Student: A histidine on one of the target's strands sits right against the nanobody's framework. What surrounds it? The target is a halobacterial output domain-containing protein from Halobacteriales.

Target sequence: MNGELVVEYDEEFDRHVVEFDADDDRSTSEVVVYAVSEVSGEEPTTLRPLGTVIDPDALDTIFDRCPDDDRGDAHISFEYEGYEVTVFSHGRLTITESRT

Starting nanobody: EVQLVESGGGLVQPGGSLRLSCAASGRTFSDLNMAWFRQAPGQEREFVAGISYNGNVYLYADSVRGRFTNSRDNSKNTLYLQMNSLRAEDTAVYYCAADGRRPSTPRNGPSDMDYWGQGTLVTVSS

Tutor: Every structure and outcome here is a prediction, with no binding measurement behind it. Numbering runs sequentially along each chain, without an antibody scheme.

That histidine is His75. Binder Tyr58, Tyr60 and Asp62 form backbone hydrogen bonds with target Ser77, His75 and Asp73, respectively. Binder Val57 and Leu59, in CDR2, rest on target isoleucines, while CDR3 reaches target Asp55 and Ala58.

Student: The first step is Asn108Leu in CDR3, where the asparagine only grazes target Arg65. What happens?

Tutor: Predicted binding is stronger, so this becomes the parent sequence, the best so far and the base for further swaps. Leu108 brushes target Ile62, Phe63 and Ala74, and binder Leu59 now packs against Phe63. Leucine probably suits this nonpolar patch better than a polar amide.

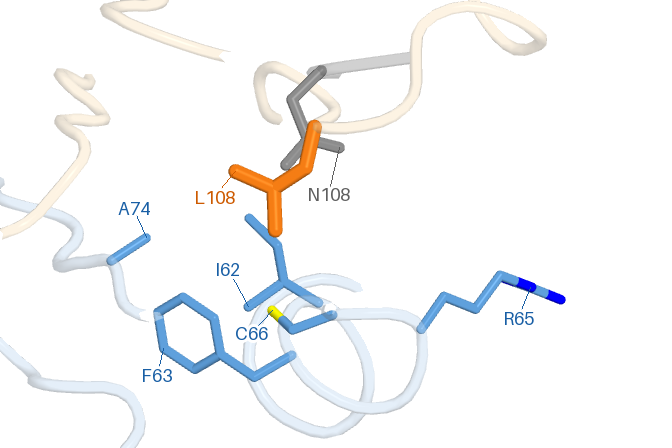
Asn108Leu near target Ile62, Phe63, Arg65 and Ala74, with the old side chain gray, the new one orange and the target's residues blue. The close-ups each come from a single predicted structure, whose polar contacts are dashed; a bond that most other predictions lack is treated as absent in the text.

Student: What about Leu59His with Ser104Tyr? Leu59 lies against target Ile62, Phe63 and Ile76; Ser104 in CDR3 now has no steady contact.

Tutor: Predicted affinity falls sharply, and both swaps are dropped. No reliable binding arrangement emerges. Histidine may be too polar for that patch, but the tyrosine could also be responsible.

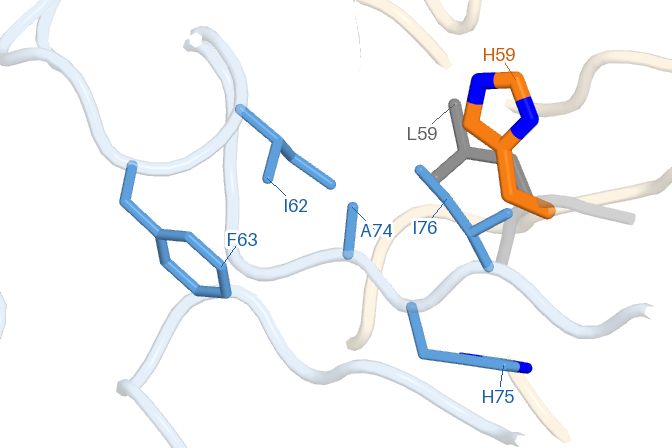
Leu59His near target Ile62, Phe63 and Ile76.

Student: And Thr105Val, where the CDR3 threonine rests on target Ala58?

Tutor: It is predicted to be neutral, so the parent sequence stays. Valine, similar in shape but nonpolar, adds packing on target Ile54 and Ile62, while binder Leu59 loses Phe63. The gains and losses may cancel.

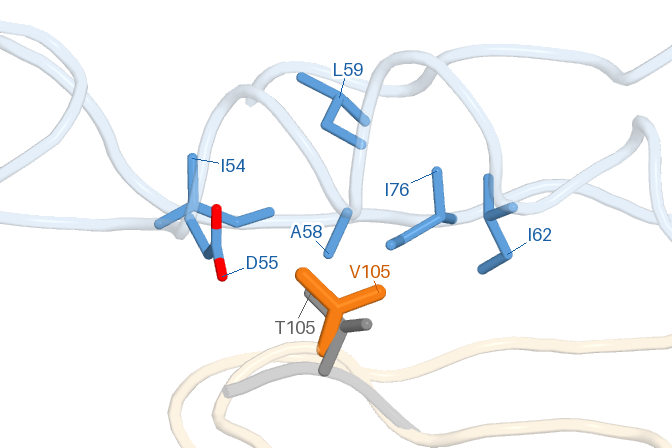
Thr105Val near target Ile54, Ala58 and Ile62.

Student: How does Leu59Lys fare, replacing the leucine against target Ile62, Phe63 and Ile76?

Tutor: Predicted binding is much weaker, and leucine stays. The complex cannot be modelled with confidence. Burying a charge among nonpolar side chains is probably too costly.

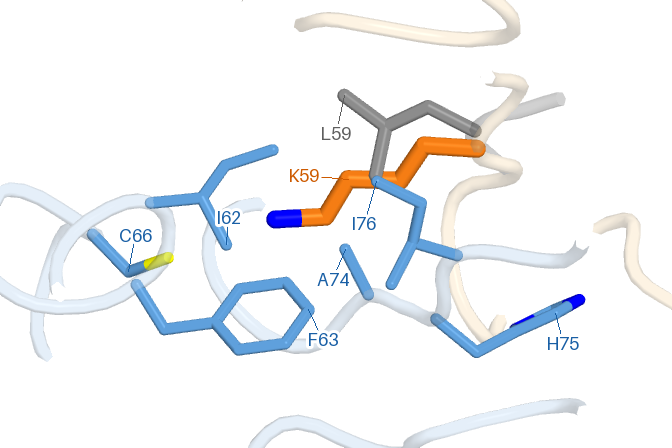
Leu59Lys, overlaid on the parent's pose, near target Ile62, Phe63 and Ile76.

Student: Next come Tyr53Gly in CDR2 and Arg102Pro in CDR3. Neither old residue steadily touches the target.

Tutor: Predicted affinity increases, and both join the parent sequence. The new residues make no steady contact either, but binder Leu108 now packs properly against target Ile62 and Phe63. Glycine loosens a backbone and proline restricts it, so the loops may settle differently, though neither swap can be credited alone.

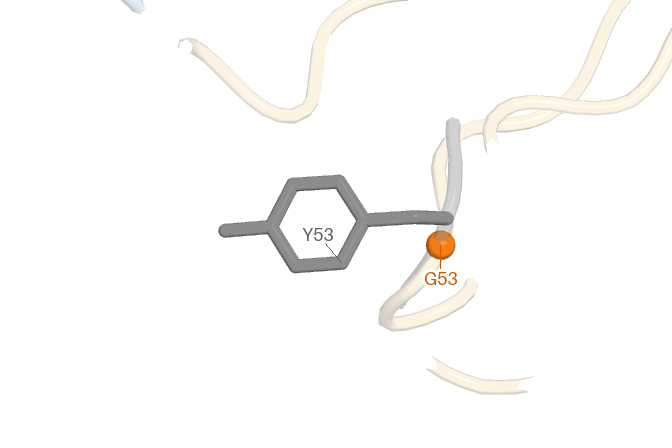
Tyr53Gly, with no target residue close enough to draw.

Student: What of Pro103Glu with Leu108Pro? In CDR3, Pro103 rests on target Asp55, and Leu108 on target Ile62 and Phe63.

Tutor: The pair is predicted to be deleterious and is discarded. Glu103 brings a negative charge close to Asp55, and Pro108 has no steady contact. Repulsion, lost packing or both could explain it.

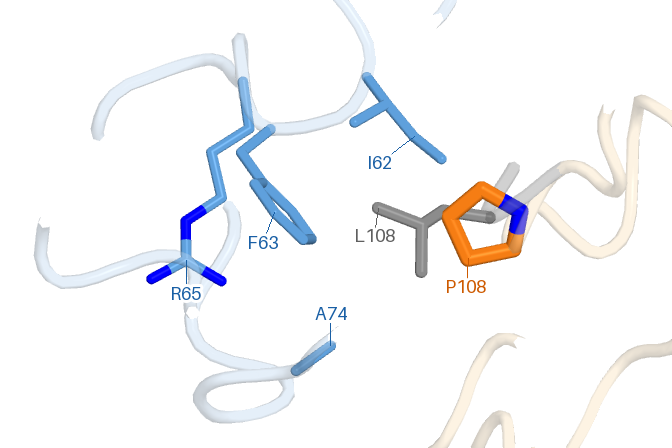
Leu108Pro near target Ile62 and Phe63.

Student: And Leu59Ile with Pro106Tyr? Leu59 covers target Ile62, Phe63 and Ile76, while Pro106 in CDR3 just brushes Ile62.

Tutor: Predicted affinity falls steeply, so neither is kept. There is no dependable pose to inspect. Isoleucine branches nearer the backbone and may fit badly, or tyrosine may crowd the interface.

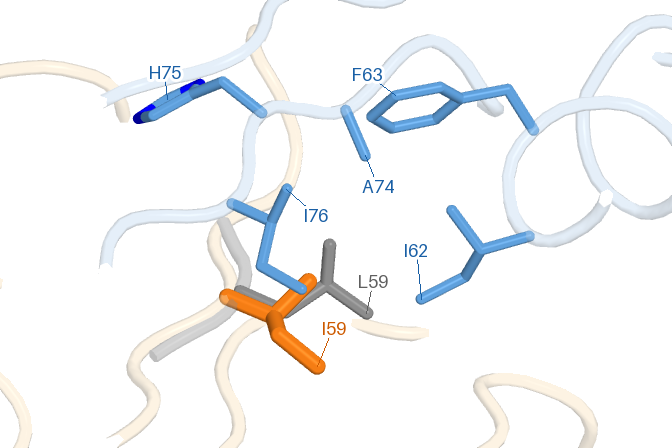
Leu59Ile near target Ile62, Phe63 and Ile76.

Student: Now Asp99Glu and Leu108Glu, both in CDR3. Asp99 has no steady partner; Leu108 sits on target Ile62 and Phe63.

Tutor: Together they are predicted to be strongly deleterious, and the parent sequence stands. The binder's placement becomes uncertain. A carboxylate against that nonpolar patch is the likelier cause, although the swaps are not separated.

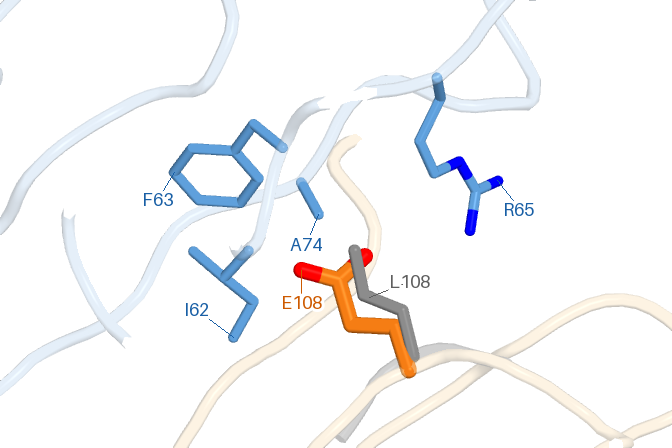
Leu108Glu, overlaid on the parent's pose, near target Ile62 and Phe63.

Student: What does Leu59Trp do to the leucine's packing on target Ile62, Phe63 and Ile76?

Tutor: Predicted binding is weaker, so it is set aside. Tryptophan keeps only Ile76, and binder Thr105 loses target Ala58. New contacts, including a hydrogen bond from binder Tyr58 to target Glu84, do not compensate. The ring is probably too bulky, so shape seems to matter alongside nonpolar character.

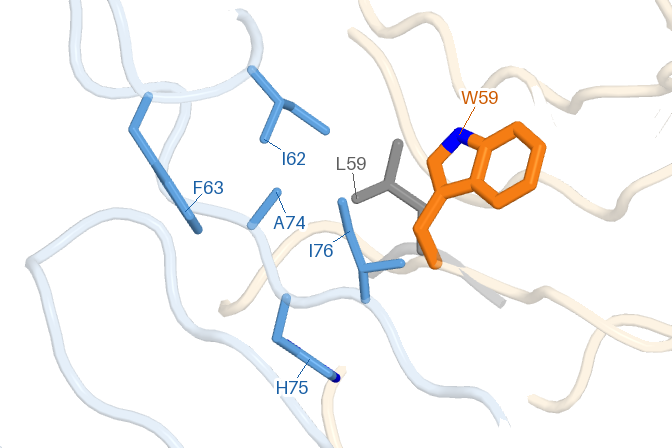
Leu59Trp near target Ile62, Phe63 and Ile76.

Student: Then Tyr58Ala in CDR2, where the tyrosine's backbone bonds to that of target Ser77?

Tutor: Predicted affinity decreases greatly, and tyrosine stays. The backbone bond survives, while binder Leu108 loses target Ile62. Those contacts hardly explain so large a drop; perhaps the ring supports the strand's shape, which alanine does poorly.

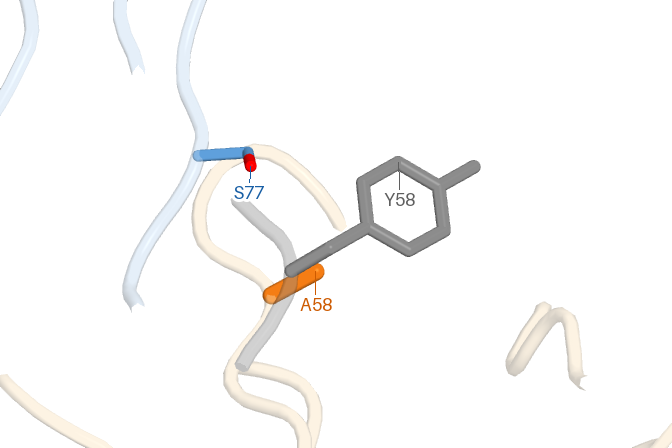
Tyr58Ala beside target Ser77.

Student: How about Thr105Val together with Gly109Tyr in CDR3? Thr105 rests on target Ala58, and Gly109 has no steady contact.

Tutor: Predicted affinity rises, and both enter the parent sequence. Val105 keeps Ala58, and Tyr109 packs against target Arg65, where an aromatic ring can lie along the arginine's side chain. Valine alone was neutral in an earlier parent, so tyrosine is the likelier contributor, though it is not tested alone.

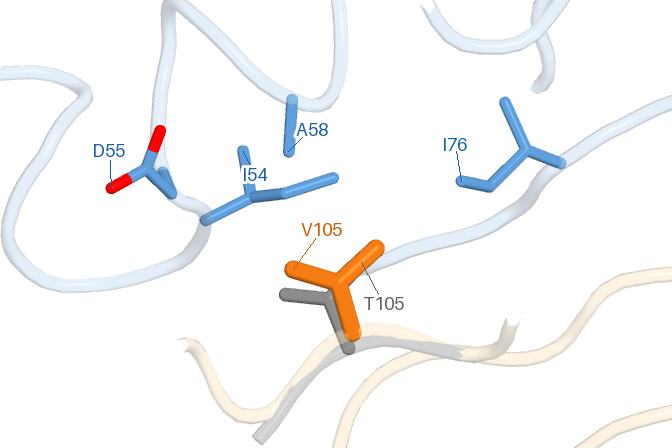
Thr105Val near target Ile54, Asp55 and Ala58.

Student: And Val57Met with Pro106Trp? Val57 nestles against target Ile54 and Ile76, and Pro106 lightly touches target Ile62.

Tutor: Predicted binding is far weaker, and both are rejected. No trustworthy complex is modelled. Each swap enlarges a side chain, so crowding is plausible at either position.

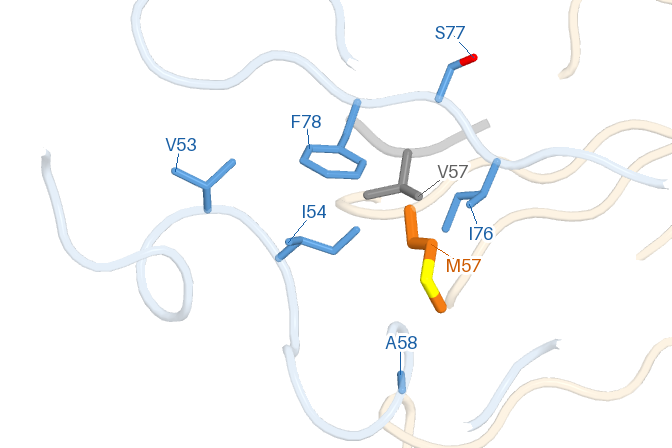
Val57Met near target Ile54, Ile76 and Phe78.

Student: What about Tyr58His with Tyr109Ile? Tyr58 pairs with the backbone of target Ser77, and Tyr109 leans on target Arg65.

Tutor: Predicted affinity is essentially unchanged, so the parent sequence remains. Both contacts persist, and binder Leu108 gains target Cys66. Unless opposite effects cancel, another ring seems to serve at 58, and a nonaromatic, nonpolar side chain at 109.

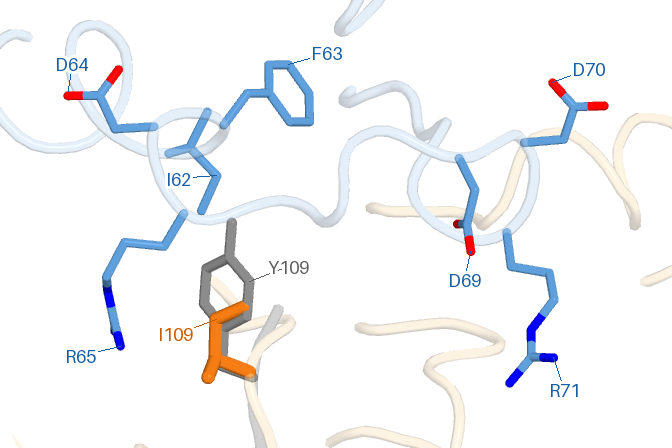
Tyr109Ile near target Ile62, Asp64 and Arg65.

Student: Next, Pro110Phe and Ser111Arg in CDR3. Pro110 has no steady partner, and Ser111 skims target Arg65.

Tutor: The combination is predicted to be highly deleterious and is not retained. Its pose is too uncertain to read. The new arginine might repel target Arg65, or the added bulk might disturb the loop.

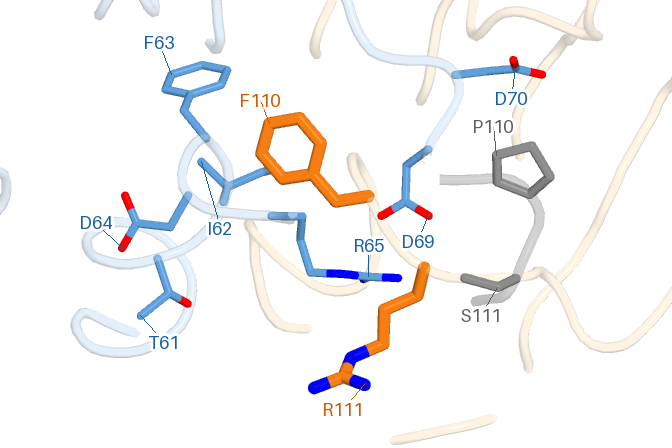
Pro110Phe and Ser111Arg, overlaid on the parent's pose, near target Asp64, Arg65 and Asp70.

Student: And Tyr109Gln, replacing the ring against target Arg65?

Tutor: Predicted affinity decreases, so tyrosine stays. Glutamine still packs on that arginine and even hydrogen-bonds to its backbone, while binder Leu108 gains target Cys66. The contacts alone do not explain the loss; the nonpolar surface of tyrosine or isoleucine may be worth more than that bond.

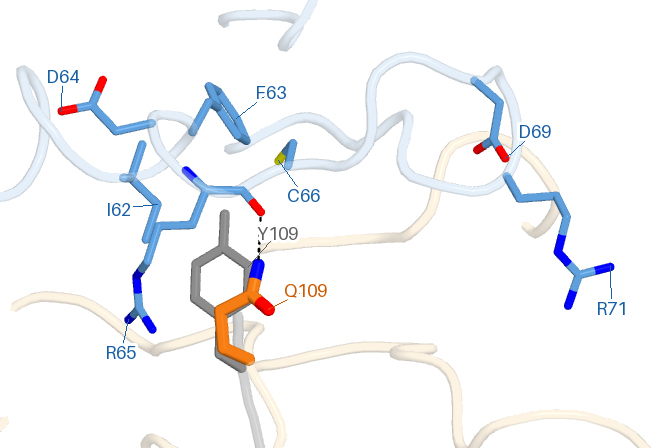
Tyr109Gln near target Arg65 and Cys66.

Student: What happens with Pro110Ser, where the proline has no steady target contact?

Tutor: It is predicted to be neutral and is not carried forward. Serine makes no steady contact either, and binder Asp62 loses a hydrogen bond to the backbone of target Ala74 at no evident cost. Proline's rigidity appears dispensable here.

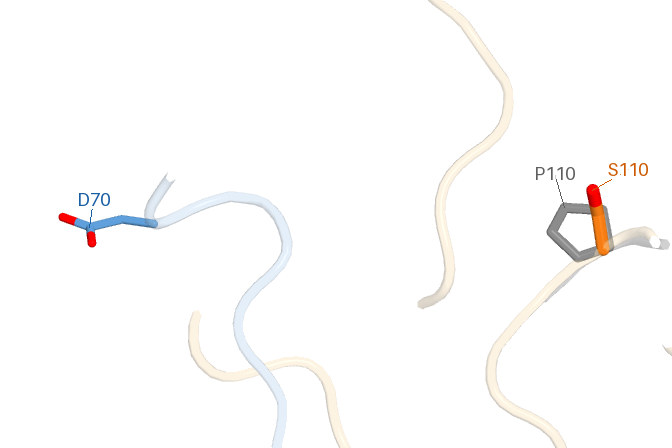
Pro110Ser near target Asp70.

Student: And Tyr109Gln with Pro110Leu? Tyr109 rests on target Arg65, while Pro110 holds onto nothing in the target.

Tutor: Predicted binding is weaker, leaving the parent sequence in place. Gln109 only grazes target Ile62, Asp69 and Arg71, Leu110 finds no steady partner, and binder Asp112 loses its salt bridge to target Arg65. Glutamine alone already lowers predicted affinity, so leucine need not be to blame.

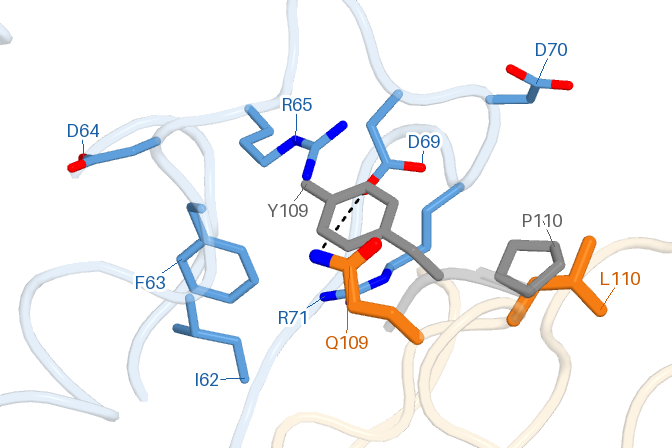
Tyr109Gln and Pro110Leu near target Ile62, Arg65, Asp69 and Arg71.

Student: What about Tyr109Trp with Ser111Tyr? Tyr109 packs against target Arg65, which Ser111 only skims.

Tutor: Predicted affinity falls a long way, and neither is adopted. No convincing arrangement is found. The larger rings may not fit beside that arginine, but which one matters is unresolved.

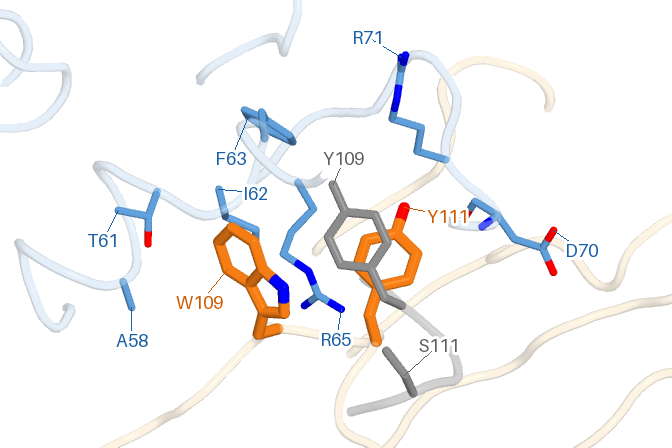
Tyr109Trp and Ser111Tyr, overlaid on the parent's pose, near target Ile62, Arg65 and Arg71.

Student: Which design comes out best overall?

Tutor: The one carrying Tyr53Gly, Arg102Pro, Thr105Val, Asn108Leu and Gly109Tyr. Its predicted binding is far stronger than the starting nanobody's, and its interface is modelled with confidence.

Final nanobody: EVQLVESGGGLVQPGGSLRLSCAASGRTFSDLNMAWFRQAPGQEREFVAGISGNGNVYLYADSVRGRFTNSRDNSKNTLYLQMNSLRAEDTAVYYCAADGRPPSVPRLYPSDMDYWGQGTLVTVSS

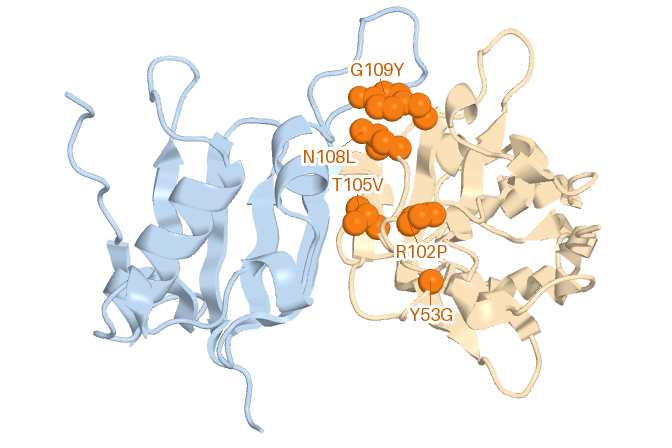
The whole final complex, with the target pale blue, the binder pale orange and side chains that differ from the start as orange spheres.

Student: So what does this target want from a binder?

Tutor: The predictions favor backbone pairing through binder positions 58, 60 and 62, along target Ser77, His75 and Asp73, with a ring retained at 58. Beside that strand they favor well-fitted nonpolar side chains: binder Leu59 on target Ile62, Phe63 and Ile76, binder Val57 on target Ile54 and Ile76, and binder Leu108 on target Phe63. Valine or threonine serves at binder 105, over target Ala58. Target Arg65 is best met by tyrosine, or perhaps isoleucine, at binder 109, with a salt bridge from binder Asp112.

They disfavor charge or extra bulk at binder 59, alanine at 58 and glutamine at 109. On evidence from paired swaps only, they also argue against glutamate at 103 or 108, proline at 108, and larger side chains at 57, 106 and 111.